# Nanobody design against an NADP-dependent oxidoreductase domain-containing protein

The target was an NADP-dependent oxidoreductase domain-containing protein from leotiomyceta.

Target sequence: MAPQPKSAVNVVFGAMTIGNGAEQSRVSDLGEAKQILDIFQSYGHNEVDTSRYYGSGSSEEYLGKLNWQERGIVMDTKFYPTVGRGMDKEQWTHRPEHLRENLQRSLKALNAKKVDMWYLHGPDRTTPLHRHPARSQ

Starting nanobody, numbered sequentially rather than by an antibody scheme: QVQLQESGGGLVQAGGSLRLSCAASGSTSNIYTVGWYRQAPGKLRELVAAIMSDGRTGYADSVKGRFTISRDNAKNTVYLQMNSLKAEDTAVYYCNALERLGYLRYLYWGQGTQVTVSS

Here is the predicted structure of the unmutated complex.
């Protein structure tokens, strides 16, 4: 048996295609999504990157249903303001109340009290940048 | 560079216990997760348990309540306590460590240790 390499690149899994709420949601069967995570983790990786907006929220919901916390996954998610972008019926900004609401929506979808990393991503031309709080409980 | 050495494997009767150790050496300050994996012949390697730098742990469903992962930071060692062992726990057990240094991401594996559970 050949020796294992002493180091390799560790990979973050991008979950944009996991879910059922958007055209890019190419993995809409929960069982298939489970198999993909099983394979990803079989190579020793455990970090996943998703977004409030992937699959119109369904990416986070699928990951919640797949029990990412019990899998030992390190979970990164993010918020992308929708004002002026046409991506959501609701027009979200970087204002603190919008940040809090979207973090709460992410946590609910992920079925969790916290995530490992939460990013504020994309410009919001209506809210001064120095006002964005990036904390979760 | 990080180097990992597993120990503690062996032959054990069903219902018994073993404790595996994963000793890390080298530059370990940027390790953010350590995991235990196992692979039986002809099967996909699977995660058994993981411990993150903040102390959070995760477990495969097949081992919950029987296995416990823990860390001794002073010894740079992660343990897997395996209780109530079953024949289906027979496998080579590997530890790995995930490192993040800025945008650079590295993964390290140990060489593995055999666990054999006799019925």
């Amino acid at each position: 048996m050949a020796p294992q390499p002493k180091s390799a690149v560790n990979v973050v899994f991008g979950a944009m295609t996991i879910g059922n709420g958007a055209e890019q949601s190419r993995v809409s069967d929960l069982g298939e999504a489970k198999q993909i995570l099983d394979i990803f983790q079989s190579y020793g990786h455990n970090e996943v990157d998703t977004s409030r907006y992937y699959g119109s929220g369904s990416s986070e919901e699928y990951l919640g249903k797949l029990n990412w916390q019990e899998r030992g996954i390190v979970m990164d998610t993010k918020f992308y303001p929708t004002v002026g972008r046409g991506m959501d019926k609701e027009q979200w900004t970087h204002r603190p109340e919008h940040l809090r609401e979207n973090l709460q929506r992410s946590l609910k979808a992920l079925n969790a009290k916290k995530v490992d990393m939460w990013y504020l991503h994309g410009p919001d031309r209506t809210t001064p940048l120095h006002r964005h709080p990036a904390r979760s409980q | 560079q990080v180097q990992l050495q597993e120990s503690g494997g062996g032959l054990v009767q069903a219902g018994g216990s073993l404790r595996l150790s994963c000793a890390a050496s080298g530059s370990t300050s940027n390790i953010y997760t350590v995991g235990w994996y196992r692979q039986a012949p002809g099967k996909l390697r699977e995660l058994v348990a993981a411990i993150m730098s903040d102390g959070r742990t995760g477990y495969a469903d097949s081992v919950k309540g029987r296995f416990t992962i823990s860390r001794d930071n002073a010894k740079n060692t992660v343990y897997l306590q395996m209780n109530s062992l079953k024949a289906e726990d027979t496998a080579v057990y590997y530890c790995n460590a995930l490192e993040r240094l800025g945008y650079l991401r590295y993964l390290y594996w140990g060489q593995g240790t055999q666990v054999t559970v006799s019925s």

All structures and outcomes below were predicted by a model, and none was checked by experiment.

## 1. Candidate at positions 52 and 106

Methionine 52 to phenylalanine and tyrosine 106 to phenylalanine together improved the modelled interface. In CDR2, Met52 had rested against the target's Gly72, whereas Phe52 also covered Ile73 and Val74, probably because a broad ring suited this nonpolar patch. In CDR3, Phe106 lost a backbone hydrogen bond to target Asn10. Elsewhere, the binder's Tyr32 gained contact with target Asp116, while its Arg56 lost a hydrogen bond to the target's Ile73 backbone. Neither edit was tested alone, and both were carried into the working design.

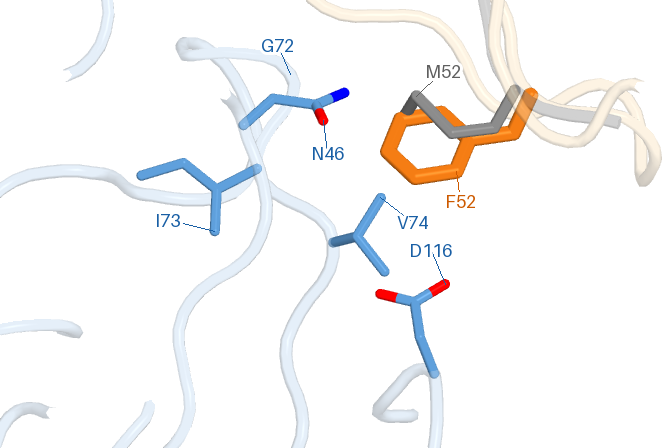
Methionine 52 to phenylalanine, with the old side chain gray, the new one orange and target residues, including Gly72, Ile73 and Val74, blue. In every panel, a dashed line is a polar contact in that particular model; the text counts only contacts that most of the models share.

## 2. Candidate at positions 32 and 33

With tyrosine 32 to phenylalanine and threonine 33 to valine, predicted affinity fell sharply. Each edit removed a hydroxyl from CDR1. Phe32 still lay against the target's Val74 and Asp116 but could not hydrogen-bond to the aspartate, and Val33 lost threonine's bond to target Asn46. Similar shape apparently could not replace polar bonding, and neither edit was kept.

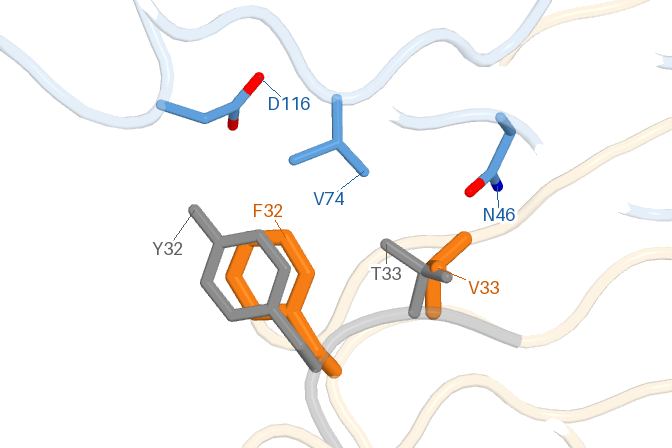
Tyrosine 32 to phenylalanine and threonine 33 to valine, beside target Asn46, Val74 and Asp116.

## 3. Candidate at positions 32 and 106

Pairing tyrosine 32 to phenylalanine with phenylalanine 106 to leucine was predicted to be strongly deleterious. The model could not place this candidate reliably, and it was dropped. Since Phe106 had only grazed the target's Ala8 and Asn10, losing the Tyr32 hydroxyl that bonded to target Asp116 was a plausible, unproven cause.

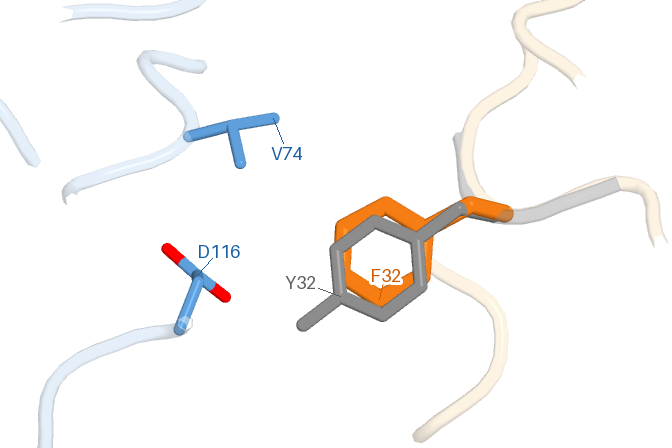
Tyrosine 32 to phenylalanine, beside target Val74 and Asp116.

## 4. Candidate at positions 32, 59 and 98

Tyrosine 32 to phenylalanine, tyrosine 59 to glutamine and leucine 98 to glutamine made binding much less likely, by the model. Phe32 kept contact with target Val74 but lost Asp116. Gln59 retained the main-chain pairing with target Glu70 but lost a further hydrogen bond to it. Gln98 exchanged leucine's contact with target Asn10 for a hydrogen bond to target Asn46, which no longer bonded to the binder's Thr33. The new bond may therefore have merely displaced an old one. The working design was unchanged.

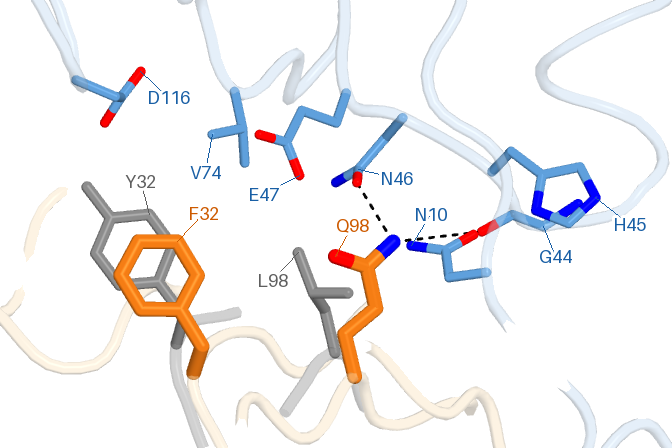
Leucine 98 to glutamine and tyrosine 32 to phenylalanine, near target Asn10, Asn46, Val74 and Asp116.

## 5. Candidate at positions 52 and 59

After phenylalanine 52 to tryptophan and tyrosine 59 to phenylalanine, the modelled interface deteriorated severely. No dependable binding arrangement emerged, and both edits were discarded. Tryptophan may have been too large for the target's Gly72 to Val74 patch. Tyr59 had bonded to target Glu70 through its backbone, so those contacts did not explain any need for its hydroxyl.

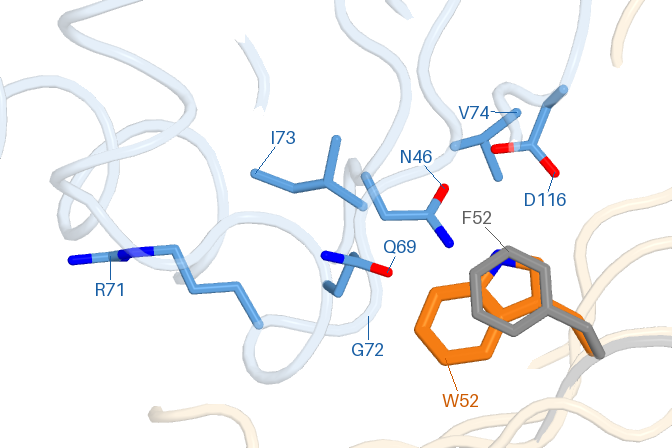
Phenylalanine 52 to tryptophan, overlaid on the working design's pose near target Gly72, Ile73 and Val74.

## 6. Candidate at positions 57 and 105

Threonine 57 to arginine with arginine 105 to glutamine brought a steep fall in predicted affinity. Thr57 had only brushed target Gln69, but Arg105 had lain against the target's Asn10 and formed a salt bridge with its Glu47. Neutral glutamine could not preserve that charge pair, a possible explanation, although the new contacts were too uncertain to read. Neither edit was retained.

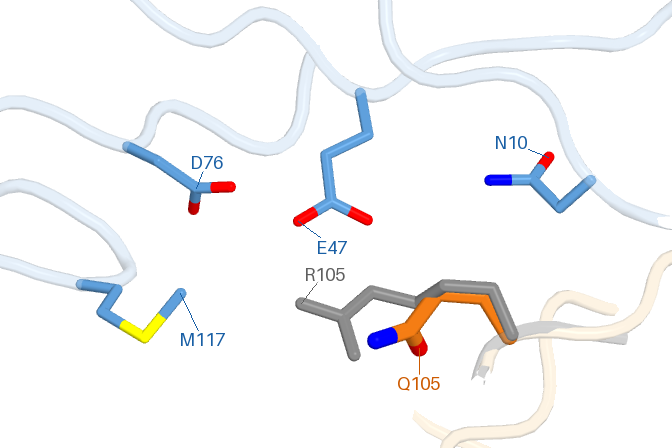
Arginine 105 to glutamine, overlaid on the working design's pose near target Asn10 and Glu47.

## 7. Candidate at positions 56 and 103

Arginine 56 to lysine and tyrosine 103 to tryptophan were jointly predicted to be highly deleterious. Arg56 had leaned on the target's Lys114 and formed a salt bridge with its Asp116, while Tyr103 had made no consistent contact. Lysine preserved the charge but perhaps lacked arginine's reach and bonding geometry. Without a trustworthy complex the cause stayed unresolved, and the pair was set aside.

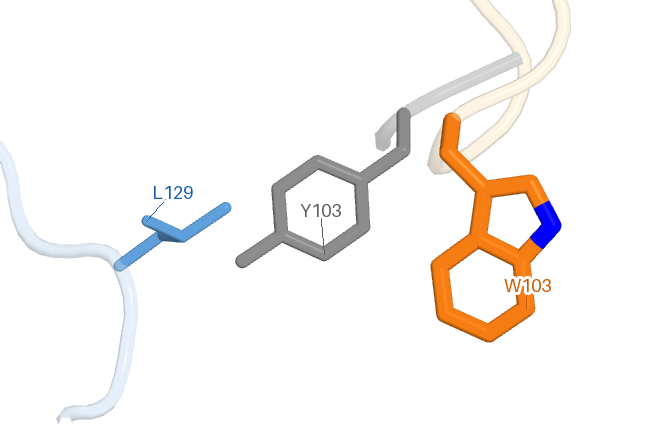
Tyrosine 103 to tryptophan, overlaid on the working design's pose with target Leu129.

## 8. Candidate at positions 54 and 105

The candidate carrying aspartate 54 to glutamate and arginine 105 to threonine was far less likely to bind, by the model. Its placement was uncertain, and it was dropped. Both original residues had formed salt bridges, Asp54 with target Lys114 and Arg105 with target Glu47. The longer glutamate may have misaligned the first, while threonine removed the charge needed for the second.

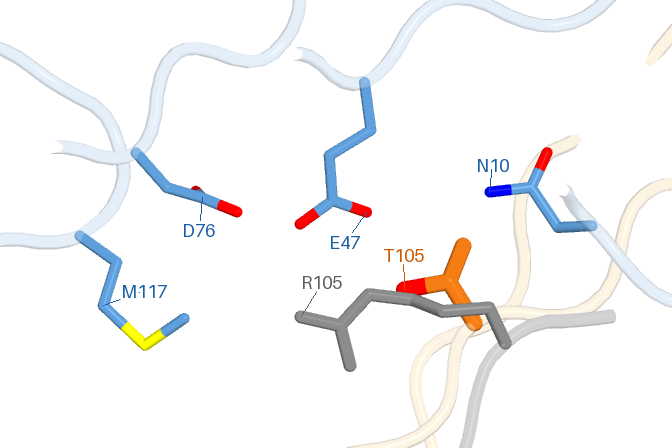
Arginine 105 to threonine, overlaid on the working design's pose near target Asn10 and Glu47.

## 9. Candidate at positions 50 and 107

With alanine 50 to leucine and leucine 107 to methionine, the modelled interface deteriorated greatly. Both residues nevertheless gained contact, Leu50 with target Gly72 and Met107 with target Asn10 and His45. In CDR1, however, Tyr32 switched its hydrogen bond from target Asp116 to Asn10, and Thr33 lost its bond to target Asn46. The extra packing may have shifted the binder away from better interactions. Neither edit was kept.

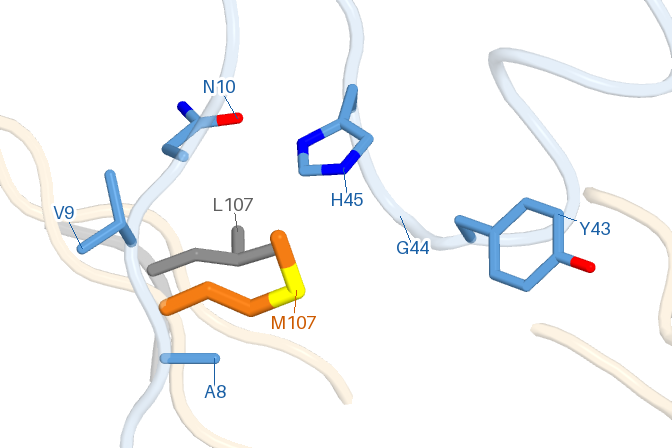
Leucine 107 to methionine, among target Ala8, Asn10, Gly44 and His45.

## 10. Candidate at positions 56 and 98

Following arginine 56 to asparagine and leucine 98 to serine, predicted affinity fell substantially. Short, neutral Asn56 lost the salt bridge to target Asp116. Ser98 gave up contact with the target's Asn10 and bonded to its Asn46, while the binder's Thr33 lost that partner. A new salt bridge between binder Arg100 and target Asp76 apparently did not compensate, and the working design stood.

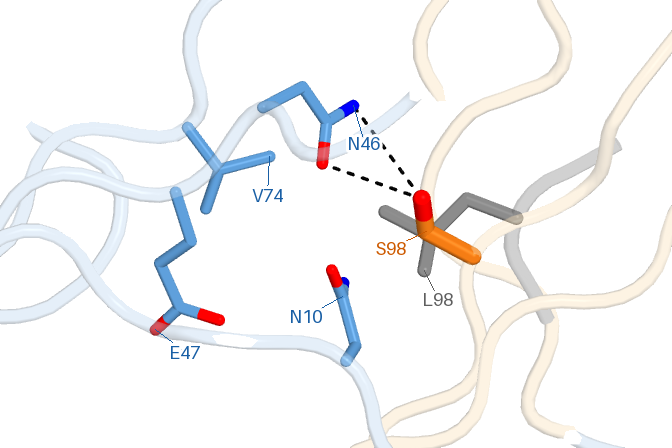
Leucine 98 to serine, near target Asn10, Asn46 and Val74.

## 11. Candidate at positions 58 and 108

Glycine 58 to leucine plus tyrosine 108 to aspartate was predicted to be severely deleterious. The model found no convincing orientation, and the edits were discarded. Gly58 had sat just beside the target's Gln69 and Glu70, where leucine may not have fitted. Aspartate also removed the ring that had rested on target Ser7, so either edit could have been responsible.

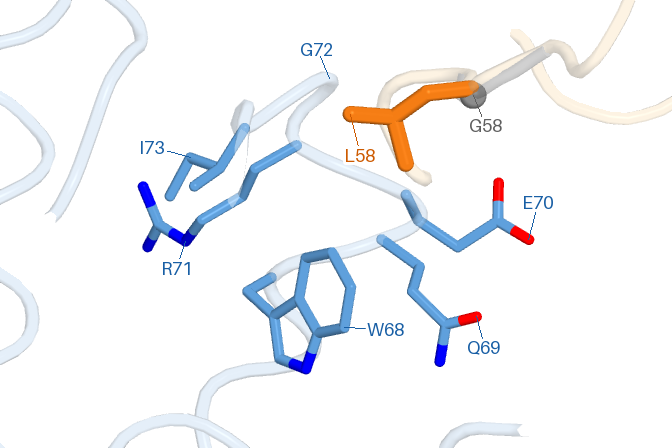
Glycine 58 to leucine, overlaid on the working design's pose near target Gln69 and Glu70.

## 12. Candidate at positions 98, 100 and 106

Leucine 98 to proline, arginine 100 to histidine and phenylalanine 106 to glycine left the nanobody much less likely to bind, by the model. Of the original residues, only Leu98 had made firm contact, with target Asn10. Proline's rigidity and glycine's flexibility may have disturbed the shape of CDR3, but no reliable complex was available to show this. All three edits were dropped.

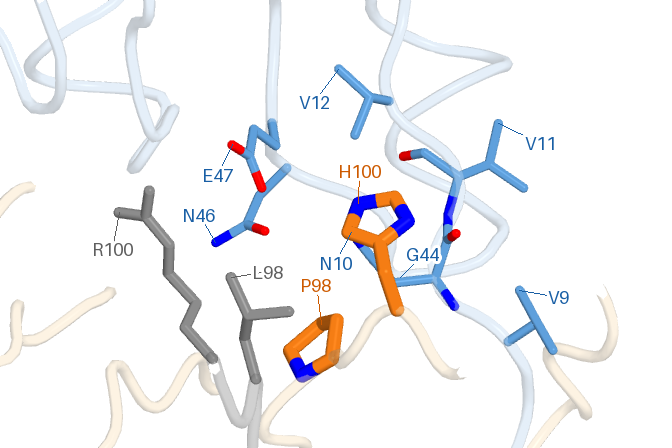
Leucine 98 to proline and arginine 100 to histidine, overlaid on the working design's pose near target Asn10 and Glu47.

## 13. Candidate at positions 59 and 106

With tyrosine 59 to proline and phenylalanine 106 to tryptophan, predicted affinity fell. Pro59 lost the backbone hydrogen bonds to target Glu70, consistent with proline having no amide hydrogen to donate. Trp106 only skimmed target Ala8. The binder's Arg105 gained a salt bridge to target Asp76, but its Thr33 and Arg56 lost interactions with target Asn46 and Lys114, respectively. The edits were not retained.

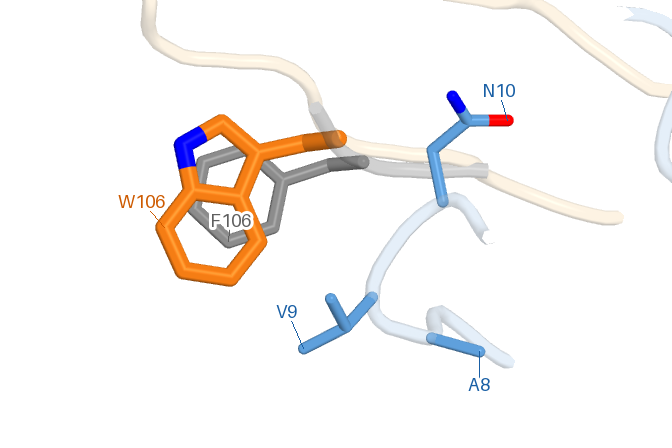
Phenylalanine 106 to tryptophan, beside target Ala8, Val9 and Asn10.

## 14. Candidate at positions 33, 98 and 104

Threonine 33 to arginine, leucine 98 to phenylalanine and leucine 104 to glycine were together predicted to be beneficial. Where threonine had hydrogen-bonded to target Asn46, the longer Arg33 lay against it and bonded to the target's Gly72 backbone. Phe98 exchanged leucine's contact with target Asn10 for one with Val74, plausibly a better partner for a nonpolar side chain. Position 104 made no consistent contact before or after.

These gains apparently outweighed the loss of hydrogen bonds from binder Tyr37 to target Gly44 and binder Arg105 to target Asn10, and of Phe52's contact with target Ile73. No single edit could be credited, and all three entered the working design.

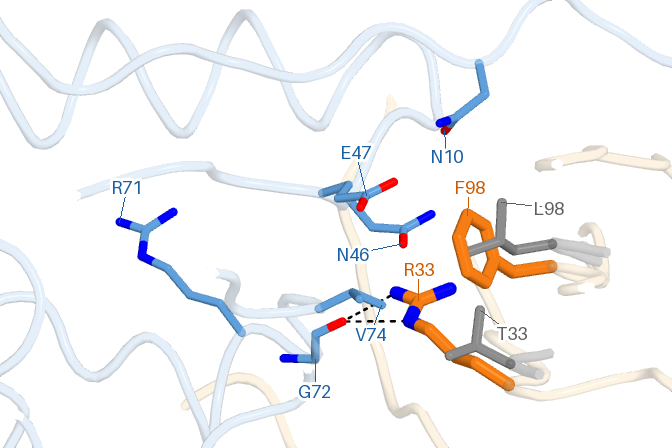
Leucine 98 to phenylalanine and threonine 33 to arginine, near target Asn46, Gly72 and Val74.

## 15. Candidate at positions 58 and 106

After glycine 58 to arginine and phenylalanine 106 to leucine, the modelled interface deteriorated sharply. The candidate could not be positioned with confidence and was dropped. Phe106 had made no lasting target contact, so crowding by Arg58 near the target's Gln69 and Glu70 was a reasonable guess, consistent with the earlier leucine at position 58.

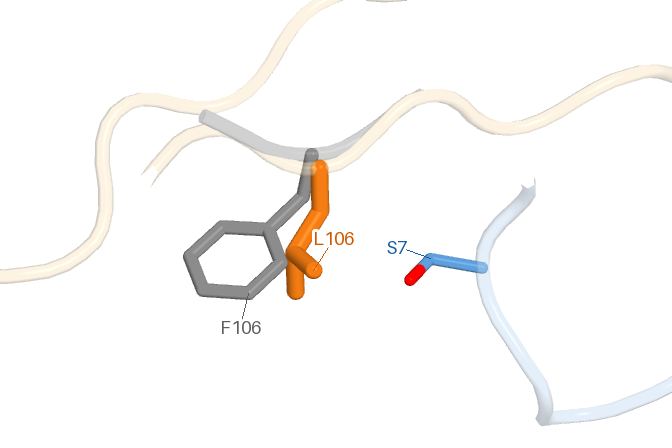
Phenylalanine 106 to leucine, overlaid on the working design's pose with target Ser7.

## What the predictions favored

Candidate 14 was the best design, with a confidently modelled interface far better than the starting one. It combined methionine 52 to phenylalanine and tyrosine 106 to phenylalanine with threonine 33 to arginine, leucine 98 to phenylalanine and leucine 104 to glycine.

Final sequence: QVQLQESGGGLVQAGGSLRLSCAASGSTSNIYRVGWYRQAPGKLRELVAAIFSDGRTGYADSVKGRFTISRDNAKNTVYLQMNSLKAEDTAVYYCNAFERLGYGRFLYWGQGTQVTVSS

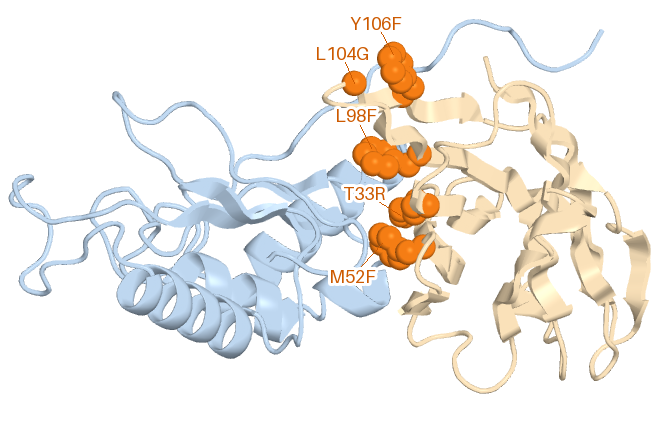
The whole final complex, with the target pale blue, the binder pale orange and side chains that differ from the start as orange spheres.

Because edits always came in groups, preferences at single positions remained inferences. The predictions favored aromatic cover of the target's Gly72 to Val74 patch by binder Phe52 and Phe98, with Tyr32 supplying both a ring and a hydroxyl for target Asp116. They also favored a long hydrogen-bond donor, arginine, at binder position 33. Complementary charges paired binder Asp54, Arg56 and Arg105 with target Lys114, Asp116 and Glu47, respectively. Backbone bonds joined binder Tyr59 and Leu107 to target Glu70 and Ala8, while framework residues rested on target Ser42, Gly44 and Arg71.

The predictions disfavored candidates that removed the binder's Tyr32 hydroxyl, altered its salt-bridging residues, added bulk at positions 50 or 58, or placed tryptophan at 52. The same held for replacing Tyr59 and for putting proline or a polar side chain at 98.